# Shaping a minibinder against SUFU

The target is Suppressor of fused protein (SUFU): MDEFEQQWQDALEERFGEINEVAEVQAEDHLPTIKIFYFEDLPEEGTLTAVTCGLSNASHPDWKHGKPELIVSLDTSDKSWGFAAGYFASGFFNEKRFSYGDIFQVDDPISEESEMSAYLVFAPSFLNQDEATFELPDRTIHLTGMYPLFASEIDLYDKIGLKEFWHSEGFDMYNSKRAPISG

The starting design is a 94-residue minibinder: MSREEAERYSEILEKFAEAMREEGYPELARKIDNVREALAEGDREEIIEALEDAGDYINENGLARKSRMARKLSRILDFFLADYRGDEDEFYNF

Predicted starting complex, target first:
């Protein structure tokens, strides 16, 4: 485990408690391996939270005030959601900004429990800005949320925007088995 | 900010204030009502101050960890603040 990974693991455990499981994902042989730290029952019982480790080793010219690591929180025990976040972090390493409002999509459902095949990037829902910001010796990390979407919701999202989508009545940000929002 | 948009914000906030009262957070509901009063008066600085007060209350009391409605509200307040402050680039990017 390199120095950054140990520092990140220590910082996460200090703020969120013990990591329950660690997984790894590599999108392709020439791309980096991204670790995924899983926290059971965070922020509450029945919620699984996954945090990536390694995206903040990337560079992007538009990152001005720190670097992202991804966080996914859902009412599920299915680790596929965290694995997919790591997959996108590996697959778009040095390429995507991971800005609020960005959409990441795959051809197949992310998990067997849902037809949702995309992620919307936005601020982590249960953390305020201070709680989502970590000052490490060599970098500042901003935890950056990913929220599952149906492929069919992407056209609606493009039409109405992030603000309107986020406060839509049918949008349940923790429900991995939610129905799609229709416009 | 148009009057129509302010009315739409007020309608959204009314639903959250009722939900917060039902969940047992009457002080947050009162702060949401203060935002709605400021929106009705139309003073940008008073609106910003009221939005900050509600958001600060959520943060200081850890309500985003205790209430799913407060979690959703917290992000909505951030959107409204960005609109009134005009700092959307700083809000959406790091």
């Amino acid at each position: 485990m390199d120095e950054f990974e140990q520092q990140w693991q220590d910082a996460l455990e200090e703020r969120f408690g013990e990591i329950n499981e660690v997984a790894e994902v590599q999108a392709e042989d020439h791309l980096p391996t991204i670790k995924i730290f899983y926290f059971e029952d965070l922020p509450e019982e029945g919620t699984l939270t996954a945090v990536t480790c390694g995206l903040s080793n990337a560079s992007h010219p538009d990152w001005k005030h720190g670097k992202p690591e991804l966080i996914v929180s859902l009412d599920t025990s299915d680790k596929s959601w965290g694995f997919a976040a790591g997959y996108f972090a590996s697959g778009f390493f040095n390429e995507k900004r991971f800005s609020y409002g960005d959409i990441f999509q795959v051809d197949d459902p992310i998990s067997e429990e849902s037809e949702m095949s995309a992620y919307l990037v936005f601020a982590p829902s249960f953390l305020n800005q201070d709680e989502a910001t970590f000052e490490l010796p060599d970098r500042t990390i901003h935890l950056t949320g990913m929220y599952p979407l149906f492929a069919s919701e992407i056209d609606l999202y493009d039409k109405i925007g992030l603000k309107e989508f986020w406060h839509s009545e049918g949008f349940d940000m923790y429900n991995s088995k939610r129905a799609p929002i229709s416009g | 900010m148009s009057r129509e948009e302010a009315e739409r914000y007020s309608e959204i906030l009314e639903k959250f204030a009722e939900a917060m009262r039902e969940e047992g957070y009457p002080e947050l509901a009162r702060k949401i009502d203060n935002v709605r009063e400021a929106l009705a008066e139309g003073d940008r600085e008073e609106i910003i101050e009221a939005l900050e007060d509600a958001g600060d209350y959520i943060n200081e009391n850890g309500l985003a960890r205790k209430s799913r409605m407060a979690r959703k509200l917290s992000r909505i307040l951030d959107f409204f603040l960005a609109d009134y402050r005009g700092d959307e680039d700083e809000f959406y990017n790091f």

The binder's helix 4 lies across two parts of SUFU: a helix bearing Leu162, Lys163, Glu164, Trp166 and His167, and the stretch from Phe122 to Leu127. Binder helix 1 meets the same target helix, while helix 5 and the tail reach SUFU's Tyr100 and a patch around its Trp63, Pro68 and His142.

All structures and outcomes here are computed, and none has been checked by experiment. Each round applies one or more swaps to the incumbent, the best binder so far.

## Helices 4 and 5

Q: Would you expect Arg71His/Tyr92Leu to help the binder engage SUFU?

A: No, predicted engagement is about the same, so the starting design remains the incumbent. Binder His71 gives up arginine's salt bridge to SUFU's Glu44, but stays against the target's Phe126, Met173 and Tyr174 and adds a hydrogen bond to its Ser125 backbone. Binder Leu92 preserves the backbone pairing with SUFU's Tyr100, a bond that needs no aromatic ring.

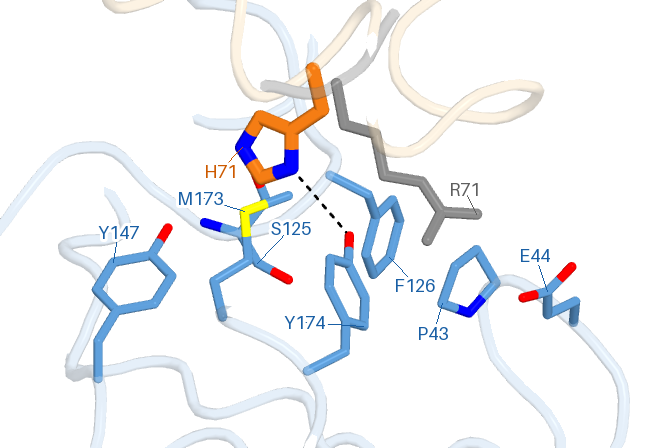
Arg71His, with the old side chain in gray, the new one in orange and SUFU residues, including Glu44, Ser125 and Tyr174, in blue. The close-ups each come from a single predicted structure, whose polar contacts are dashed; the text counts only contacts that most of the models share.

Q: Is there any binding penalty from Asp83Tyr/Tyr92Val?

A: Yes, a penalty is predicted, and the pair is dropped. Tyrosine at binder position 83 cannot replace aspartate's salt bridge to SUFU's Lys163. Binder Val92 loses the backbone pairing with the target's Tyr100 and rests against its Arg97 instead. Either loss could matter, and this round does not separate them.

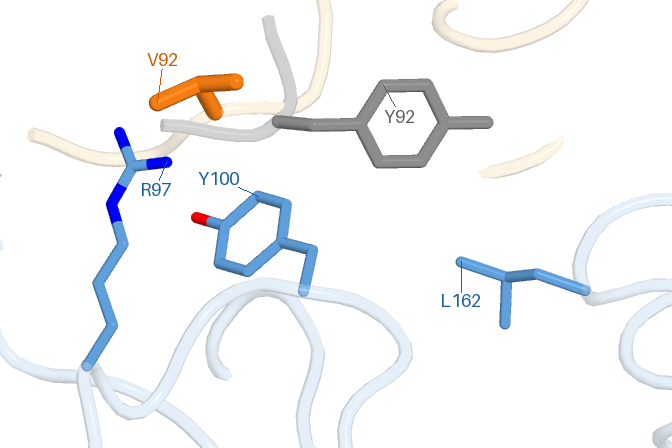
Tyr92Val beside SUFU's Arg97, Tyr100 and Leu162.

Q: Does the Ile76Met variant bind more tightly or more loosely than the incumbent?

A: Neither; it is predicted to bind about as well and is not kept. Binder Ile76 touches SUFU's Trp166 and His167, whereas methionine touches only the histidine. A longer, more flexible nonpolar side chain seems to offer no advantage here.

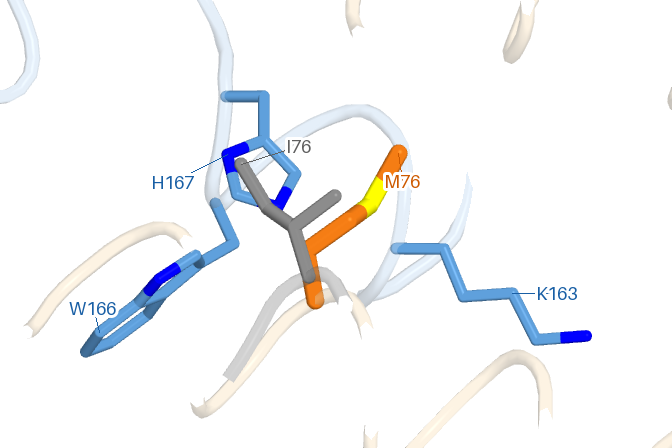
Ile76Met with SUFU's Lys163, Trp166 and His167.

## Around SUFU's Glu164 and His167

Q: Would Arg8Gly make the binder better?

A: Probably not; it looks unchanged in the prediction, and arginine stays. On binder helix 1, Arg8 forms a salt bridge with SUFU's Glu164 but also sits near the target's positively charged Lys163. Glycine removes an attraction and a repulsion together, and the two may cancel.

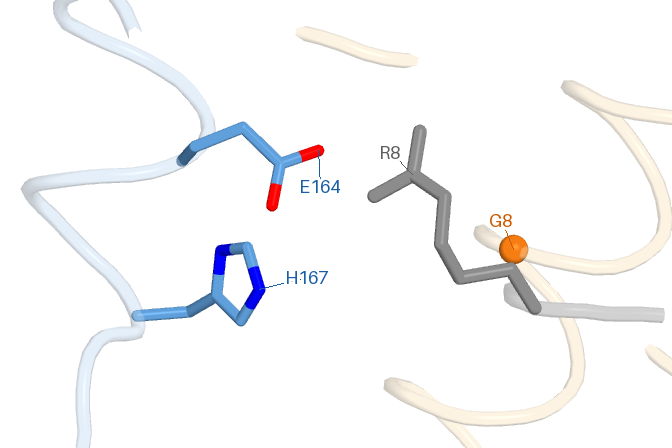
Arg8Gly near SUFU's Glu164 and His167.

Q: Does Ile76Ser reduce the binder's affinity for SUFU?

A: No, it raises predicted affinity greatly, and this variant becomes the incumbent. Binder Ser76 loses isoleucine's contact with SUFU's Trp166 but forms a hydrogen bond to its His167. The binder's Phe16 and Phe80 also come to rest against that histidine. A small polar side chain plausibly gives the imidazole ring a partner while leaving room for aromatic neighbours to close in.

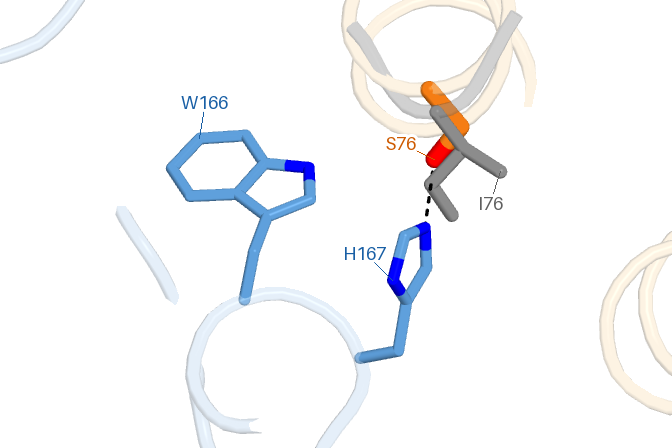
Ile76Ser with SUFU's Trp166 and His167.

## The binder's arginines and tail

Q: Would you expect Arg71Tyr to help the binder engage SUFU?

A: No, modelled engagement seems unaffected, and the incumbent stands. Binder Tyr71 trades the links to SUFU's Glu44 and Tyr174 for hydrogen bonds to the target's Tyr147 and the backbone of its Ala123 and Pro124. Meanwhile binder Arg75 loses its own bond to that proline, so gains and losses may balance.

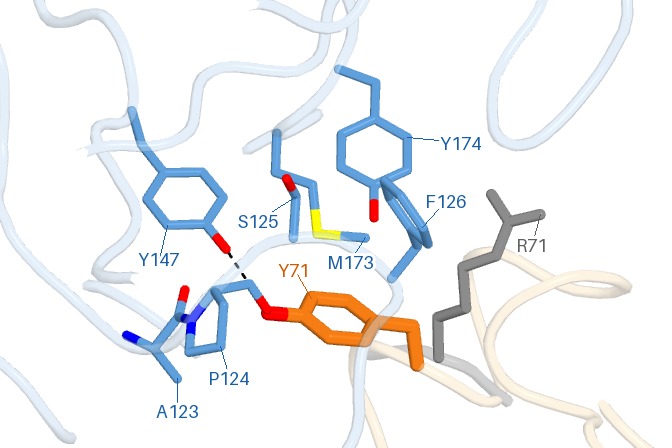
Arg71Tyr among SUFU's Ala123, Pro124, Phe126, Tyr147 and Tyr174.

Q: Does Arg71Lys/Phe94Trp carry a binding penalty?

A: Yes, a large predicted one, so neither swap is kept. Binder Lys71 retains arginine's partners, including SUFU's Glu44. At the binder's tip, Trp94 loses phenylalanine's contacts with the target's Trp63 and Lys67, while gaining its Gly66 and a backbone bond to its His65. The larger ring may fit this patch poorly, though the lysine cannot be cleared of blame.

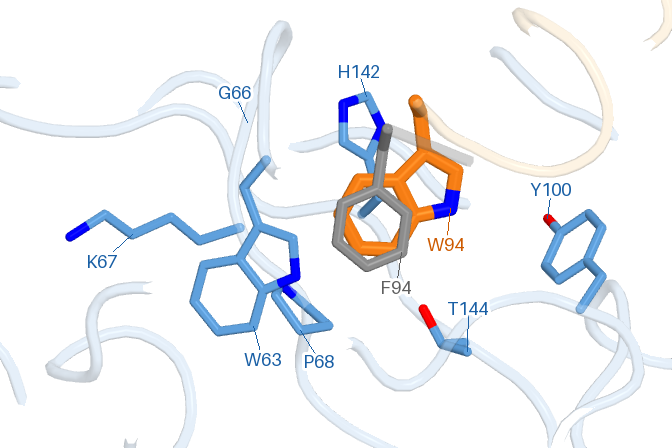
Phe94Trp with SUFU's Trp63, Gly66, Lys67, Pro68 and His142.

Q: Is binding tighter or looser with Arg8Lys?

A: Looser, by the prediction, and the swap is set aside. Binder Arg8 lies against SUFU's Glu164 and forms a salt bridge with it, while the shorter lysine only grazes it. In this incumbent the arginine no longer crowds the target's Lys163, which may explain why losing it costs something now when glycine earlier did not.

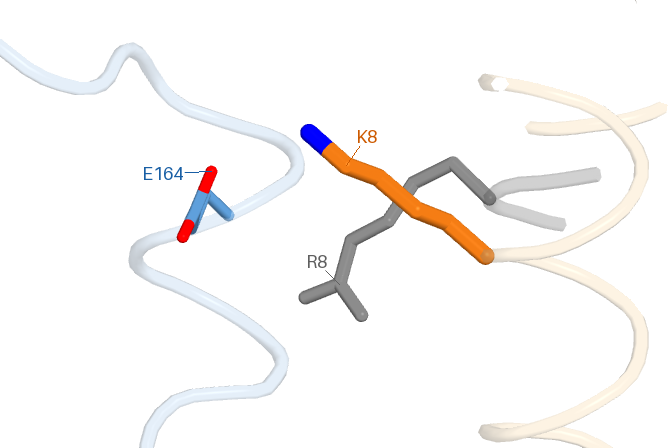
Arg8Lys opposite SUFU's Glu164.

Q: Would Arg75Tyr/Ser76His improve the binder?

A: Probably not; it looks far worse in the prediction and is discarded. Binder Arg75 donates hydrogen bonds to the backbone of SUFU's Pro124 and Ser125, and tyrosine keeps only the latter. Binder His76 still bonds to the target's His167, but binder Phe16 loses touch with that residue. Two rigid rings may crowd the middle of the interface, although their separate effects are unknown.

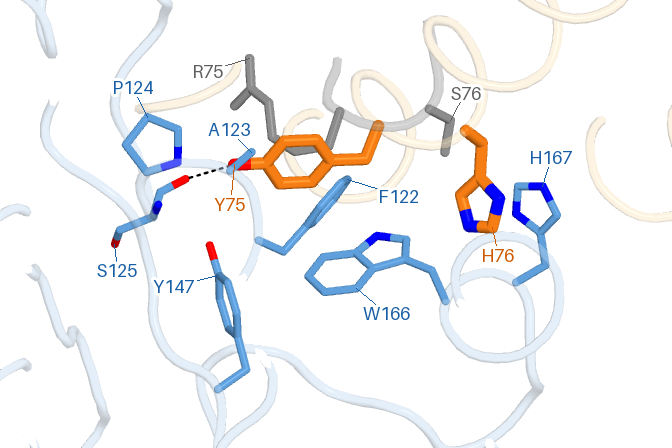
Arg75Tyr/Ser76His with SUFU's Phe122, Pro124, Ser125, Trp166 and His167.

## The flanking helices and the tip

Q: Does Asn59Arg reduce affinity for SUFU?

A: No, computed affinity stays about where it is, and the incumbent is unchanged. From binder helix 3, asparagine and arginine alike only brush SUFU's Asn128. The added length and charge apparently find little to do at this edge.

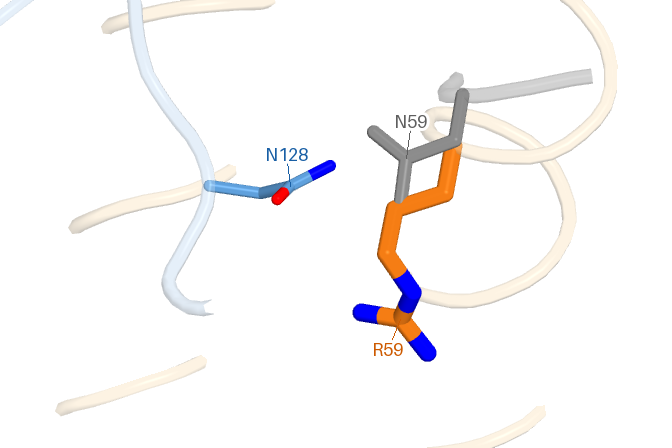
Asn59Arg next to SUFU's Asn128.

Q: Would you expect Glu5Ile/Glu90Pro to help engagement?

A: No, it is predicted to hinder engagement, and the pair is not adopted. Binder Ile5 forfeits glutamate's salt bridge to SUFU's Lys163. Binder position 90 has no lasting target contact either way, yet nearby Tyr92 comes away from SUFU's Tyr100, backbone bond included. Proline lacks a backbone amide hydrogen and may distort helix 5, but it is not tested alone.

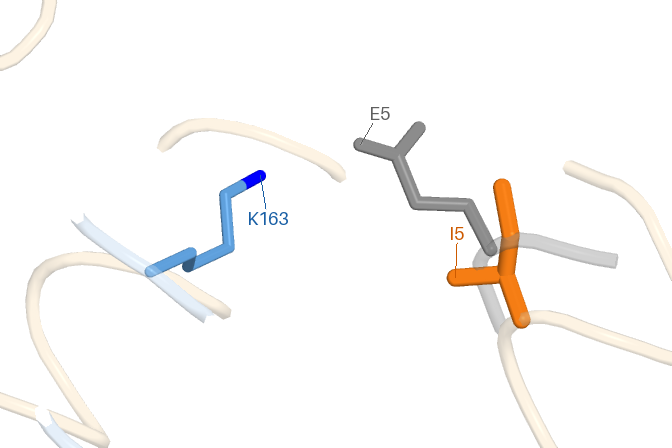
Glu5Ile near SUFU's Lys163.

Q: Any binding penalty from Arg8Ile?

A: Yes, the prediction shows a penalty, so arginine stays. Short, branched and uncharged, binder Ile8 loses both the salt bridge and the close contact with SUFU's Glu164. No other contacts change, which supports the inference that this pairing is useful once the binder carries Ser76.

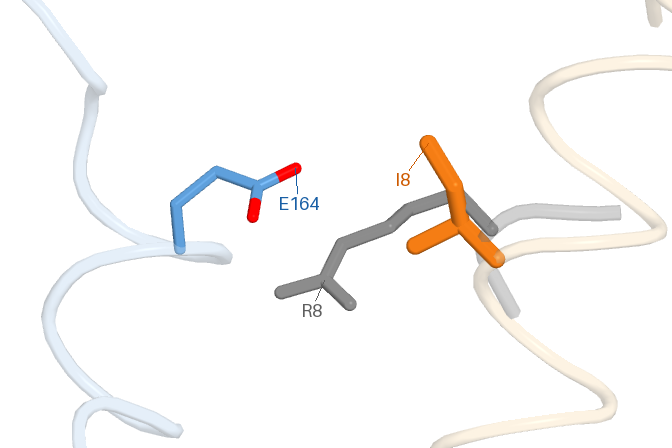
Arg8Ile opposite SUFU's Glu164.

Q: Does the Ile12Asp/Phe94Met variant hold SUFU more tightly or more loosely than the incumbent?

A: More loosely, as modelled, and it is not carried forward. Binder Asp12 still touches SUFU's His167, but places a charge where a nonpolar side chain sat. Binder Met94 keeps the target's Pro68 and gains its Thr144, while losing its Trp63, Lys67 and His142 and the backbone bond to its Lys64. Partly burying a charge or loosening the tail could each account for the result.

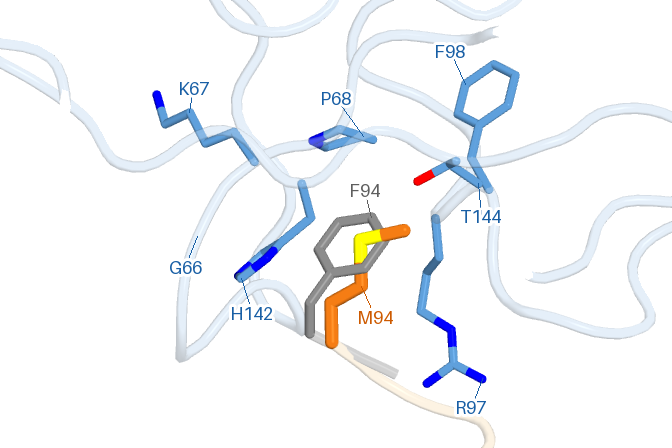
Phe94Met with SUFU's Lys67, Pro68, His142 and Thr144.

## Around SUFU's Lys163 and Trp63

Q: Would Glu5Val make the binder better?

A: Probably, yes; it is predicted to be better and becomes the incumbent. Binder Val5 gives up the salt bridge to SUFU's Lys163 and finds no stable partner on the target. Elsewhere, binder Asn59 settles against SUFU's Asn128, and binder Arg65 against SUFU's Phe126. The contacts at position 5 do not explain the gain.

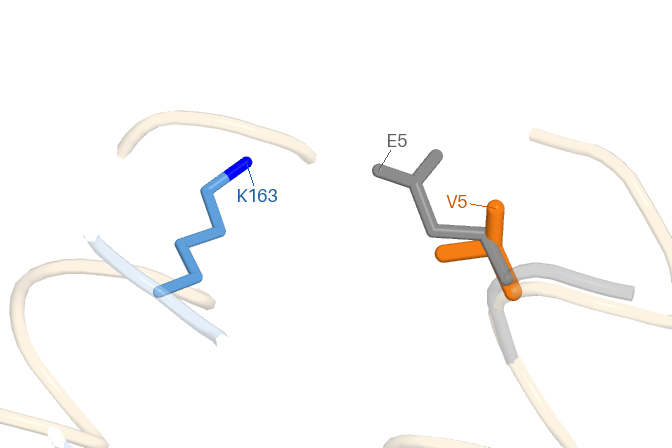
Glu5Val near SUFU's Lys163.

Q: Does Asp83Trp lower the binder's affinity?

A: No, it leaves predicted affinity much as it is, and aspartate is retained. Binder Trp83 only skims SUFU's Lys163, where aspartate makes a salt bridge. The binder's Glu88 takes up a bridge to that lysine, which may compensate.

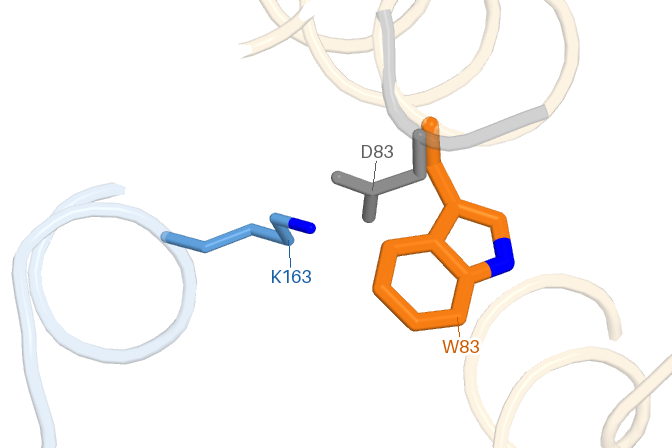
Asp83Trp beside SUFU's Lys163.

Q: Would you expect Phe79Leu/Phe94Ile to help the binder engage SUFU?

A: Yes, it is predicted to help, and both swaps join the incumbent. Binder Leu79 keeps phenylalanine's contacts with SUFU's Phe122, Leu162, Lys163 and Trp166. Binder Ile94 likewise keeps the target's Trp63, Gly66, Lys67, Pro68 and His142, along with the backbone bond to its Lys64. The binder's Tyr9 and Asp83 now nestle against SUFU's Lys163. Smaller branched side chains may allow a snugger fit, but neither swap can be credited alone.

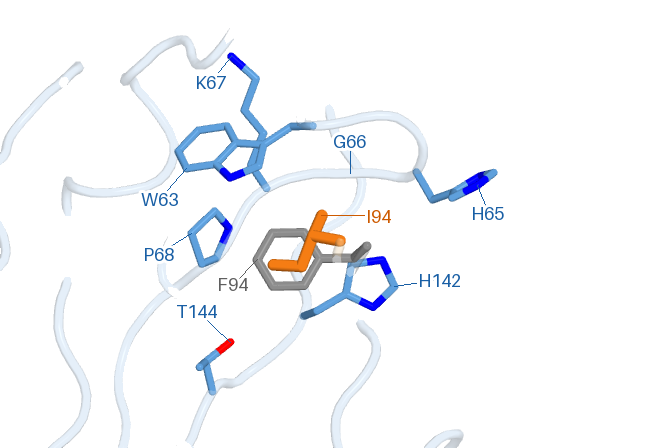
Phe94Ile among SUFU's Trp63, Gly66, Lys67, Pro68 and His142.

## The whole interface

The best design carries Glu5Val/Ile76Ser/Phe79Leu/Phe94Ile. It is predicted to be far better than the start, and its interface is modelled with confidence.

Its sequence is: MSREVAERYSEILEKFAEAMREEGYPELARKIDNVREALAEGDREEIIEALEDAGDYINENGLARKSRMARKLSRSLDLFLADYRGDEDEFYNI

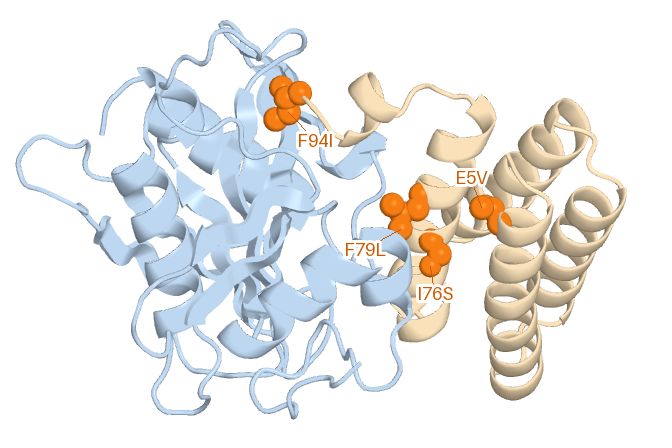
The final complex, with SUFU in pale blue, the binder in pale orange and the side chains that differ from the start as orange spheres.

The predictions most clearly favor a small polar side chain at binder position 76, where serine bonds to SUFU's His167 and the binder's Ile12, Phe16 and Phe80 gather around it. They also favor leucine at 79 together with isoleucine at 94, compact nonpolar residues facing the target's Trp166 and Trp63 patches respectively.

Among the polar contacts, the favored binder keeps Arg8 for SUFU's Glu164, Arg75 for the target backbone around Pro124, and a backbone pairing between position 92 and SUFU's Tyr100. An acidic partner for the target's Lys163 seems useful at binder position 83 or 88, whereas position 5 does better with valine than with glutamate. Binder positions 59 and 71 appear more tolerant.

With Ser76 in place, the predictions argue against lysine or isoleucine at binder position 8. Less certainly, because these swaps come in pairs, they also discourage bulky rings at 75 and 76, aspartate at 12, proline at 90, tyrosine at 83 with valine at 92, and tryptophan or methionine at 94.